# Designing a helical minibinder for a nucleotidyltransferase domain

A protein surface that mixes hydrocarbon with charge poses a chemical problem. A binder must cover the nonpolar side chains without stranding polar groups away from water. Our target, a polymerase beta nucleotidyltransferase domain-containing protein from Nitrosomonadales, offered such a surface: helices bearing alanine, leucine and methionine among glutamates and arginines.

Target sequence: MWKAVAAWVDAEGIAPVVLYLHGSRGTDWQRAESDWDFAVLCDQPLAWTQRMSLIDGLSRALDGSTIDLADLRQCDTVFAAHLVSEGEAIYIGDEAARQRFEMLALAKYARLNEERHDILNDIRQRGTVYLATGQA

Starting binder, 91 residues: MSDSLSDFEVKILKKEFIVESKFVKRLAKEHPKYSAELKSMLKELKKLYKEAIKGYNDNNEELYEKYSREYLKQVDILIELVDIIEEEENQ

Folding the sequences together gives this model.
């Protein structure tokens, strides 16, 4: 367990719902910019100063490592779904809120995929219809 | 069904079922007033999940899409019930 993260939570008065560790595993661009990739969920979007304070605390706990921190209240649907699917929860402050967030994030992604799939099917059907009608 | 989007979609659906099953079971324990409704919703989710997975395993894209869409509709209903439960707790 990450005792340093818990100590930071207590010291700063910020109580995250969850903190995920996620990887740039298999991607070179994420590895080149940060040593550690985290994503945090709080009840509200993080203010700039709260975000910097958490980054600073995590960096200090990890021997001055470079930290990337995403705010899950302010990220896109695809990122959230991948994070929930593949990230490791290393701190959980509110299990009920975490489970609700994961459910909603995955449902939003599923809805986005339905819309994307409908668009691709429409293009495929129009292509098929155009070919059939164009054969004159 | 071997395109790369199909495989990832099934991975997401499997994760979704795990997450939502745990969530519904916990809610049913915590809220006896809604336990029968939550158990009924879990039964429906499980049925739709199994049908969608069967469609995927049988390379039947049409059945997979049908049941995964129905699954998502049932998740929307679950989210509405969760909102009701949470509103009552805040009162």

All structures and effects described here came from computer prediction, and none was confirmed by experiment. Each step altered the template, meaning the best design up to that point. Replaced residues always belong to the binder, and their contact partners to the target. The starting template had no reliably predicted binding position.

## 1. Glu16 to Ala, Ile79 to Val, Val82 to His

Replacing Glu16 with Ala in helix 1, and Ile79 with Val and Val82 with His in helix 3, was expected to hurt binding. Two side chains shrank and one became polar. Neither design docked convincingly, so no contacts could explain the loss.

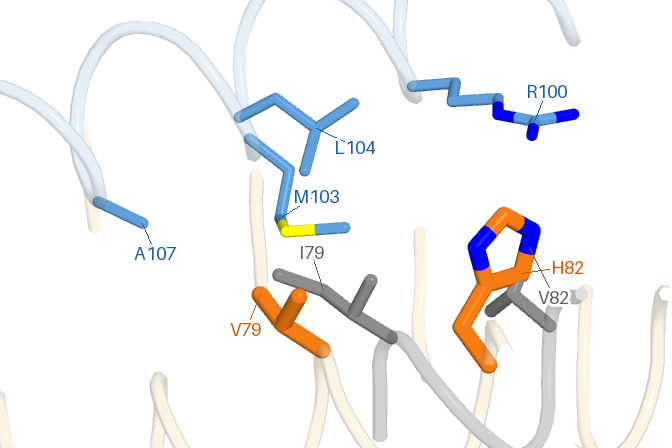
Binder Ile79 to Val and Val82 to His with target Arg100, Met103, Leu104 and Ala107; close-ups show old side chains in gray, new ones in orange and target residues in blue. Only one of the repeated predictions is pictured each time, with dashes for its possible hydrogen bonds; the discussion ignores those that don't recur across predictions.

## 2. Glu16 to Asn

Changing Glu16 to Asn alone gave what was expected to be a weaker binder. Its placement remained uncertain. Exchanging this acid for a shorter, neutral amide was not enough to define an interface.

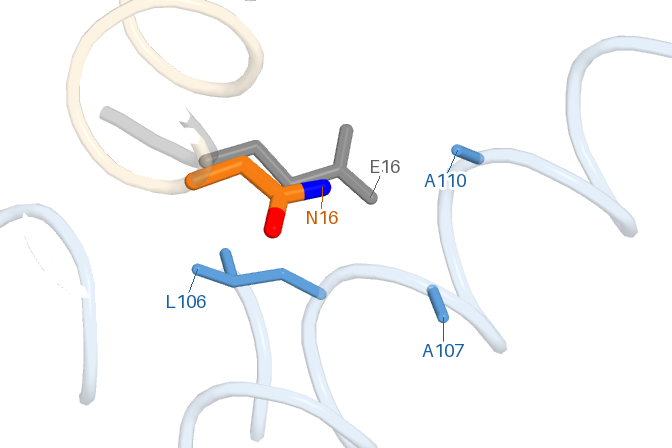
Binder Glu16 to Asn, with target Leu106, Ala107 and Ala110.

## 3. Phe8 to Leu

Phe8 to Leu, early in helix 1, was expected to hurt. Leucine kept the nonpolar character but gave up the flat aromatic face. Without a dependable model of the complex, the cost could not be traced to a partner.

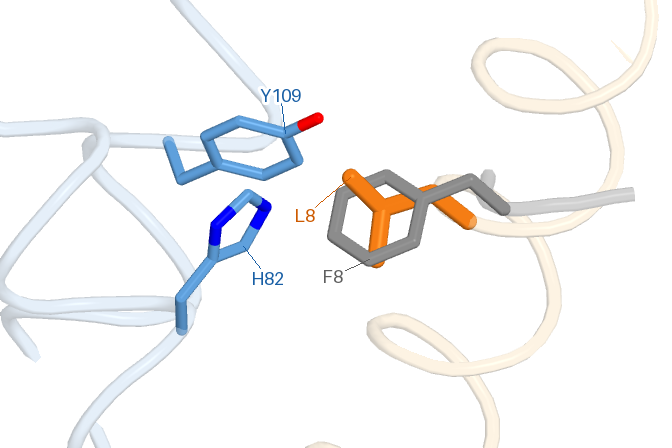
Binder Phe8 to Leu, with target His82 and Tyr109.

## 4. Arg26 to Lys

With Arg26 changed to Lys late in helix 1, a weaker binder was expected. Lysine preserves the charge but offers fewer hydrogen-bond donors. Whether that mattered was unclear, since the binder still had no settled position.

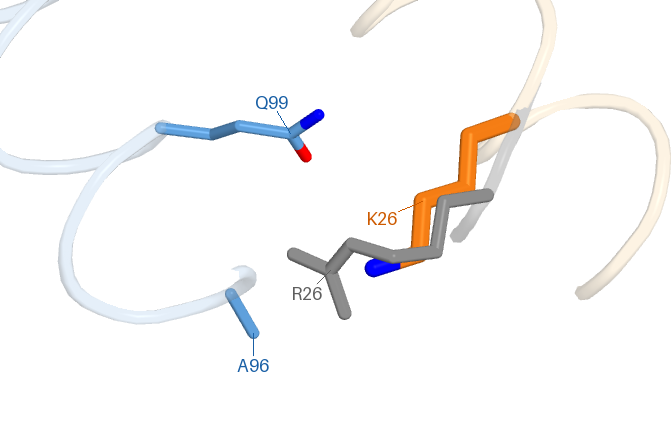
Binder Arg26 to Lys, with target Ala96 and Gln99.

## 5. Phe23 to Tyr

Phe23 to Tyr, in helix 1, was expected to make little difference. Adding a hydroxyl to the ring left the docking unresolved, and the starting design remained the template.

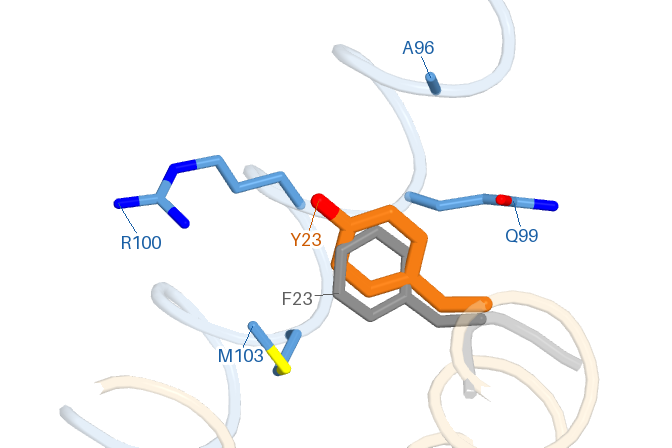
Binder Phe23 to Tyr, with target Ala96, Gln99, Arg100 and Met103.

## 6. Glu16 to Ser

Replacing Glu16 with Ser was expected to help greatly, and this design became the template. A credible complex appeared, with binder helices 1 and 3 against the target.

Ser16 itself only grazed the target's Leu106, so its own contact hardly explained the gain. A long, charged glutamate may have obstructed the approach to this nonpolar spot. Charge removal could not be the whole story, because Asn had hurt, as had Ala alongside two other replacements. A compact side chain with a hydroxyl may have suited the space particularly well.

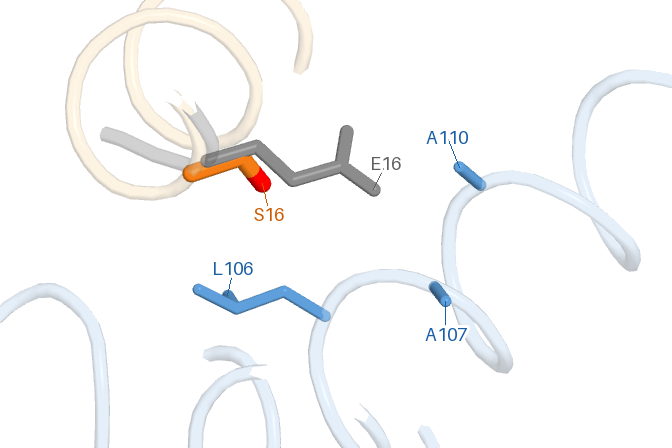
Binder Glu16 to Ser, with target Leu106, Ala107 and Ala110.

## 7. Phe8 to Gln, Phe23 to Tyr, Tyr71 to Phe

Phe8 to Gln and Phe23 to Tyr, joined by Tyr71 to Phe in helix 3, produced what was expected to be a much weaker binder. The well-defined docking vanished. In the template, Phe8 had rested against the target's His82 and Tyr109, and Phe23 against Gln99 and Met103, while Tyr71 had no lasting partner. Losing the ring at position 8 was a plausible cause, though it was not isolated.

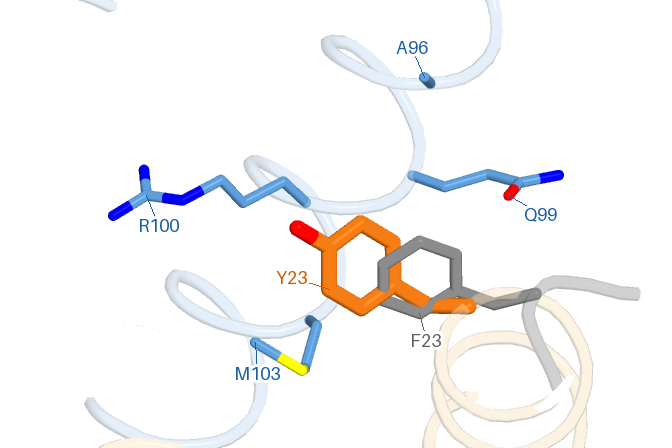
Binder Phe23 to Tyr, with target Ala96, Gln99, Arg100 and Met103.

## 8. Asp3 to Ala, Glu9 to Asp, Arg26 to Lys

Changing Asp3 to Ala in the opening loop, with Glu9 to Asp and Arg26 to Lys in helix 1, was expected to hurt badly. Ala3 lost the salt bridge to the target's Arg124. Asp9 hydrogen-bonded to Tyr109 and Asn113, but lacked the glutamate's packing against Asn113 and its salt bridge to Arg116. Lys26 merely brushed Gln99, whereas arginine had hydrogen-bonded to it and leaned on Ala96. Keeping a charge had not kept its interactions, probably because reach and shape also mattered.

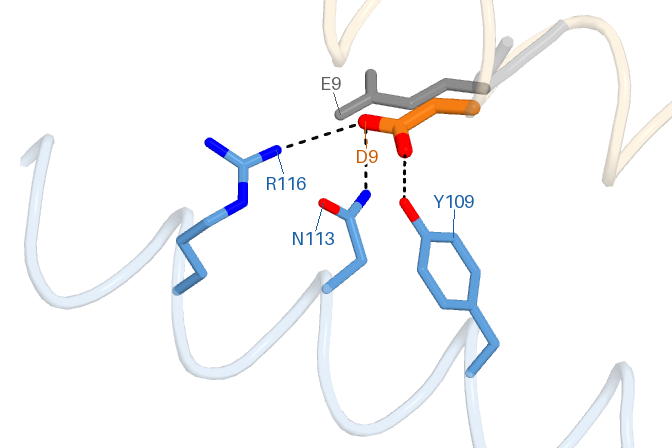
Binder Glu9 to Asp, with target Tyr109, Asn113 and Arg116.

## 9. Asp3 to Gly, Phe8 to Tyr, Arg69 to Lys

A weaker binder was expected from Asp3 to Gly, Phe8 to Tyr and, in helix 3, Arg69 to Lys. The bridge to the target's Arg124 disappeared again, and Tyr8 kept Tyr109 but lost His82. Lys69 still packed against Glu114 and paired with Asp118, but lacked arginine's hydrogen bond to the Glu114 backbone. Closer contact between binder Ser16 and target Leu106 apparently did not compensate.

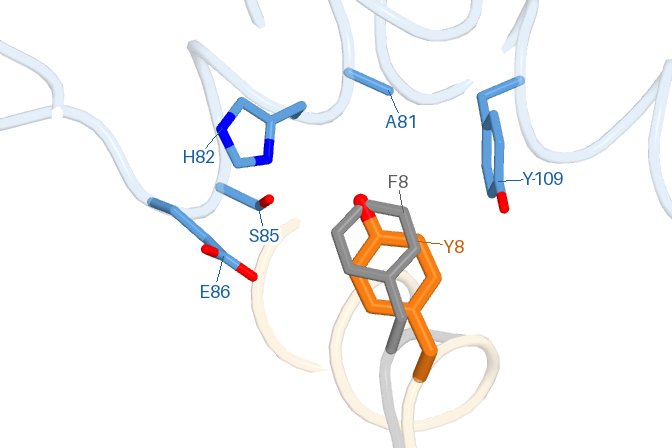
Binder Phe8 to Tyr, with target Ala81, His82, Ser85, Glu86 and Tyr109.

## 10. Phe8 to Tyr, Val19 to Ala, Leu72 to Asn

Combining Phe8 to Tyr with Val19 to Ala in helix 1 and Leu72 to Asn in helix 3 was expected to hurt. Tyr8 only skimmed the target's His82 and Tyr109. Val19 had covered Glu102 and Met103, but alanine scarcely reached Glu102 and Leu106. Asn72 traded leucine's packing against Ala107, Ala110 and Arg111 for a hydrogen bond and packing with Glu114.

Binder Ile12 and Lys15 also lost packing, although Ser16 gained some and Lys15 found the backbone of target Ser85. A looser helix 1 may have explained the result.

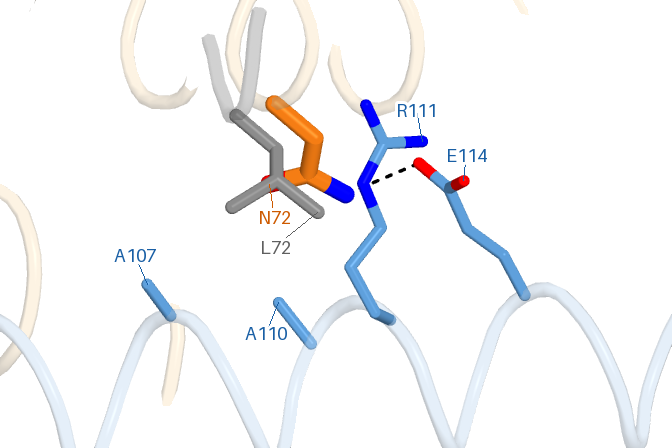
Binder Leu72 to Asn, with target Ala107, Ala110, Arg111 and Glu114.

## 11. Lys11 to Gly, Ser16 to Pro, Leu72 to Ile

Lys11 to Gly and Ser16 to Pro in helix 1, together with Leu72 to Ile, were expected to yield a far weaker binder. No trustworthy complex remained. Glycine removed the side chain that had paired with the target's Glu86, and isoleucine reshaped the one lying on Ala107, Ala110 and Arg111. Glycine and proline both tend to destabilize helices, so helix 1 itself may have suffered.

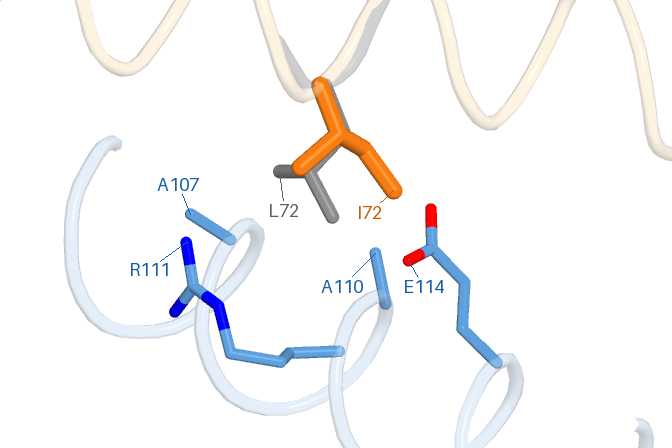
Binder Leu72 to Ile, with the variant overlaid on the template's pose beside target Ala107, Ala110, Arg111 and Glu114.

## 12. Glu20 to Ser

Glu20 to Ser, in helix 1, was expected to hurt. Glutamate had packed against the target's Met103, which serine hardly reached. Binder Ile79 also lost Met103, while Ser16 gained packing with Leu106 and Val19 with Gln99. Reduced coverage of the methionine, loss of the negative charge, or both could have contributed.

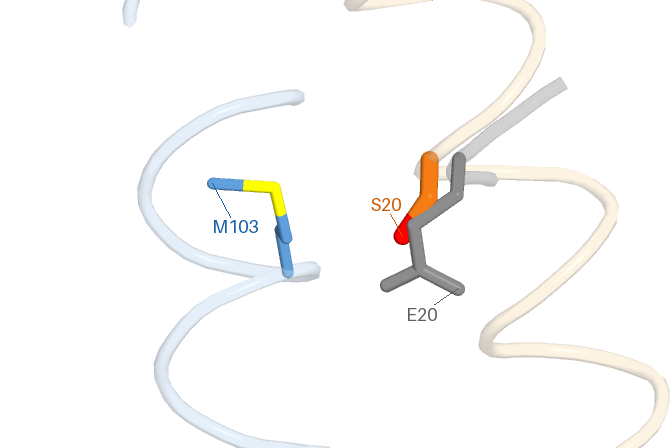
Binder Glu20 to Ser, with target Met103.

## 13. Glu20 to Asp, Lys22 to Leu, Leu72 to Asn

Glu20 to Asp and Lys22 to Leu in helix 1, plus Leu72 to Asn, gave what was expected to be a stronger binder. All three were carried forward with Ser16 in the new template.

Asn72 again left the target's Ala107, Ala110 and Arg111 to pack against and hydrogen-bond with Glu114, a natural partner for an amide. Asp20 kept the charge but only grazed Met103, so close packing from this position was apparently dispensable. Leu22, like the lysine, had little contact with Gln99. Binder Leu78 lost Met103, and binder Asp83 lost its bridge to Arg100.

These contacts did not readily explain the gain, and no single replacement could claim it. Asn72, after all, had also appeared in the less favorable design of step 10.

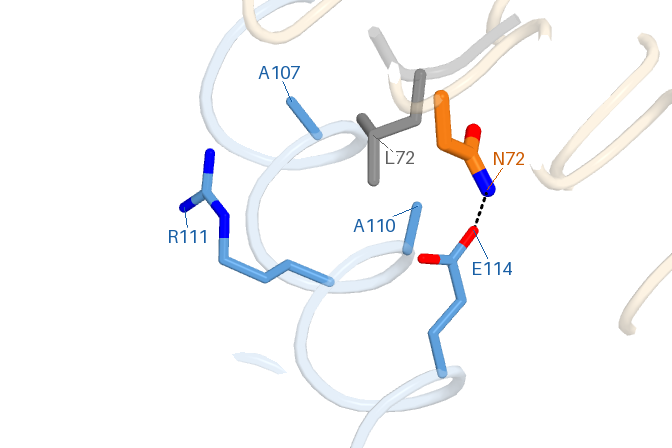
Binder Leu72 to Asn, with target Ala107, Ala110, Arg111 and Glu114.

## 14. Phe23 to Tyr

On the new template, Phe23 to Tyr was expected to leave binding about the same, and it was not retained. Either ring lay against the target's Gln99, Arg100 and Met103, suggesting that the hydroxyl was simply tolerated. Elsewhere, binder Leu78 regained Met103, while Val19 lost packing with Leu106 and Asn72 with Glu114.

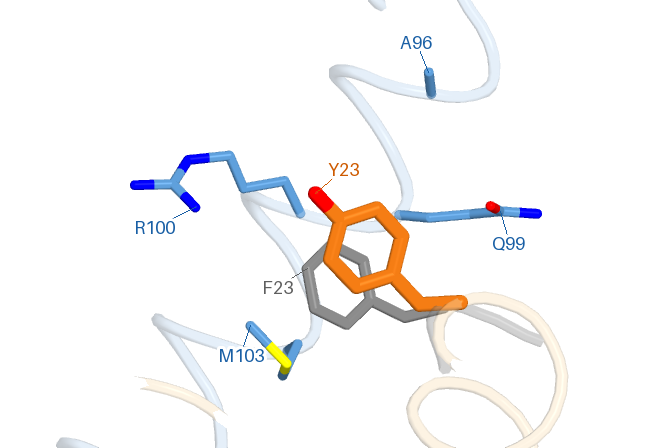
Binder Phe23 to Tyr, with target Ala96, Gln99, Arg100 and Met103.

## 15. Leu48 to Tyr

No appreciable effect was expected from Leu48 to Tyr in helix 2. Neither side chain made lasting contact with the target, which probably explained the indifference. The template kept leucine.

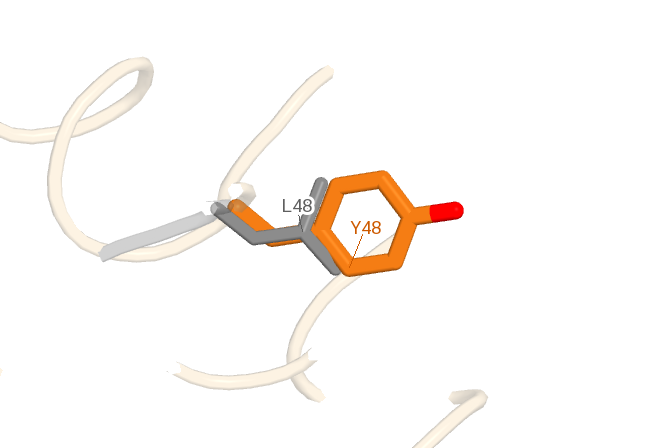
Binder Leu48 to Tyr, with no target residue near enough to draw.

## 16. Phe8 to Gln, Tyr56 to Phe, Asp76 to Tyr

Phe8 to Gln, Tyr56 to Phe in helix 2 and Asp76 to Tyr in helix 3 were together expected to hurt severely. Gln8 hydrogen-bonded to the target's His82 but lacked the ring's packing against His82 and Tyr109. Tyr76 packed against Ala107 and Arg111 and bonded to the Ala107 backbone, at the price of the salt bridge to Arg111. Position 56 stayed out of contact.

Binder Glu9 and Ile12 each lost a contact, while Ser16 and Asp83 each gained one. The new hydrogen bonds seemed a poor exchange for aromatic packing and a charge pair.

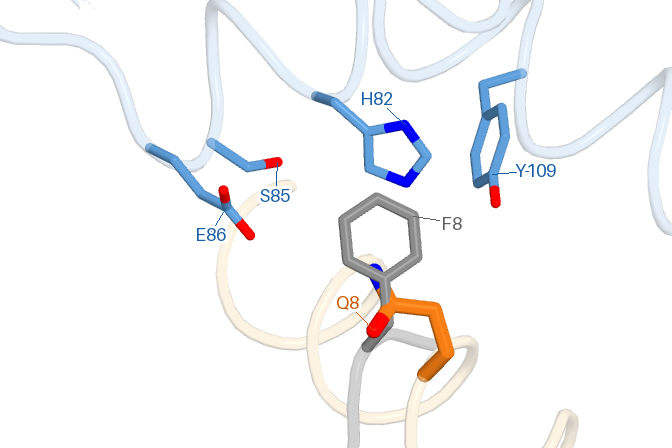
Binder Phe8 to Gln, with target His82, Ser85, Glu86 and Tyr109.

## 17. Val19 to Ala, Ser68 to Val, Asp76 to Tyr

Val19 to Ala, with Ser68 to Val and Asp76 to Tyr in helix 3, was expected to make a weaker binder. Alanine retained the target's Glu102 but lost Met103 and Leu106. Tyr76 again exchanged the Arg111 salt bridge for packing and a backbone hydrogen bond. Position 68 remained marginal beside Glu114, and binder Lys15 and Arg69 lost packing. As in step 10, alanine may have been too small to cover the nonpolar patch.

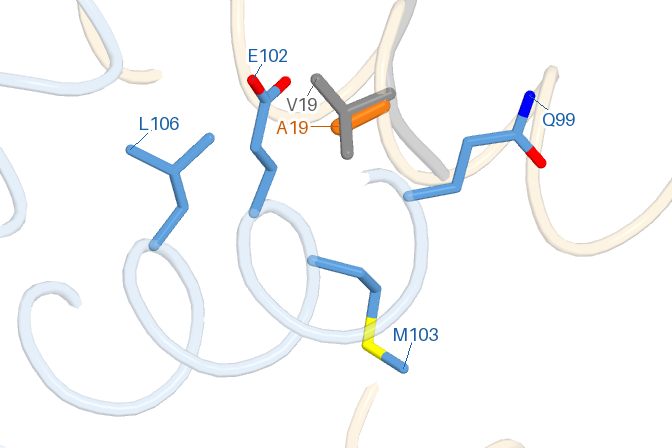
Binder Val19 to Ala, with target Gln99, Glu102, Met103 and Leu106.

## 18. Ile12 to Met, Ser16 to Thr, Arg69 to Asp

Ile12 to Met in helix 1, Ser16 to Thr and Arg69 to Asp were expected to have little net effect, so the template stood. Met12 kept the target's Ala81 and Tyr109 and exchanged Leu106 for Ser85, while Thr16 packed against Leu106 more fully than serine had. Asp69 lost the Asp118 salt bridge and put a negative charge near Glu114. Binder Lys15 and Asn72 also lost packing. Gains and losses may have cancelled, so none of the three could be called neutral alone.

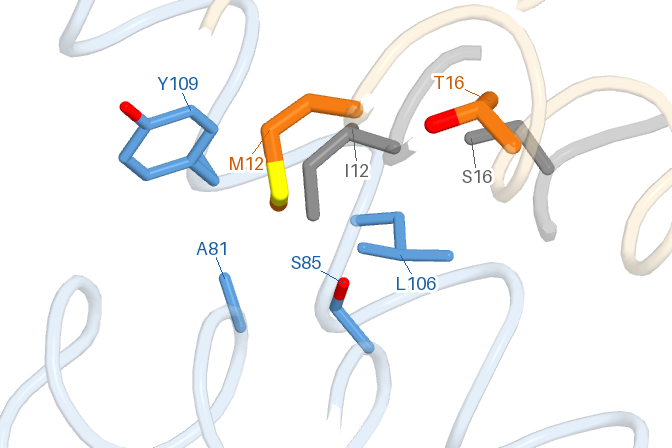
Binder Ile12 to Met and Ser16 to Thr, with target Ala81, Ser85, Leu106 and Tyr109.

## The resulting design

The best design came from step 13 and carried Ser16, Asp20, Leu22 and Asn72. It had a confidently modelled interface and was expected to be a far stronger binder than the start.

Final sequence: MSDSLSDFEVKILKKSFIVDSLFVKRLAKEHPKYSAELKSMLKELKKLYKEAIKGYNDNNEELYEKYSREYNKQVDILIELVDIIEEEENQ

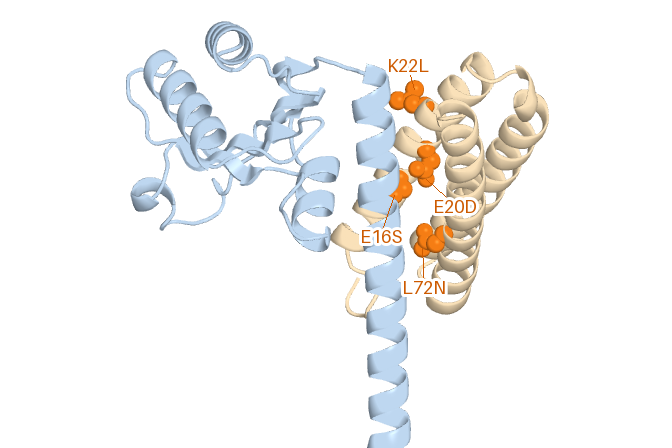
The whole final complex, with the target in pale blue, the binder in pale orange and side chains that differ from the start as orange spheres.

## What this target wants

The predictions favored a nonpolar stripe along binder helix 1: Phe8 against target His82 and Tyr109, Ile12 and Val19 around Leu106, and Phe or Tyr at position 23 against Gln99, Arg100 and Met103. Binder Lys15 added packing against Val84, Ser85 and Leu106, and Ile79 in helix 3 covered Met103 and Leu104. The clearest preference was for serine at position 16, with threonine possibly tolerated.

Around this stripe, the models favored polar side chains of matching charge and reach. Binder Lys11 paired with target Glu86, Arg69 with Asp118, Asp76 with Arg111, and the binder's own Glu86 with Arg100. Hydrogen bonds joined binder Glu9 to target Asn113, Arg26 to Gln99, Glu65 to His117, and Asn72 to Glu114.

Single replacements argued against Glu or Asn at binder position 16, Leu at 8, Ser at 20 and Lys at 26. Less certainly, since they came only in combinations, the predictions also disfavored Gln or Tyr at 8, Asp at 9, Ala at 19, loss of the acids at 3 and 76, and glycine or proline within helix 1.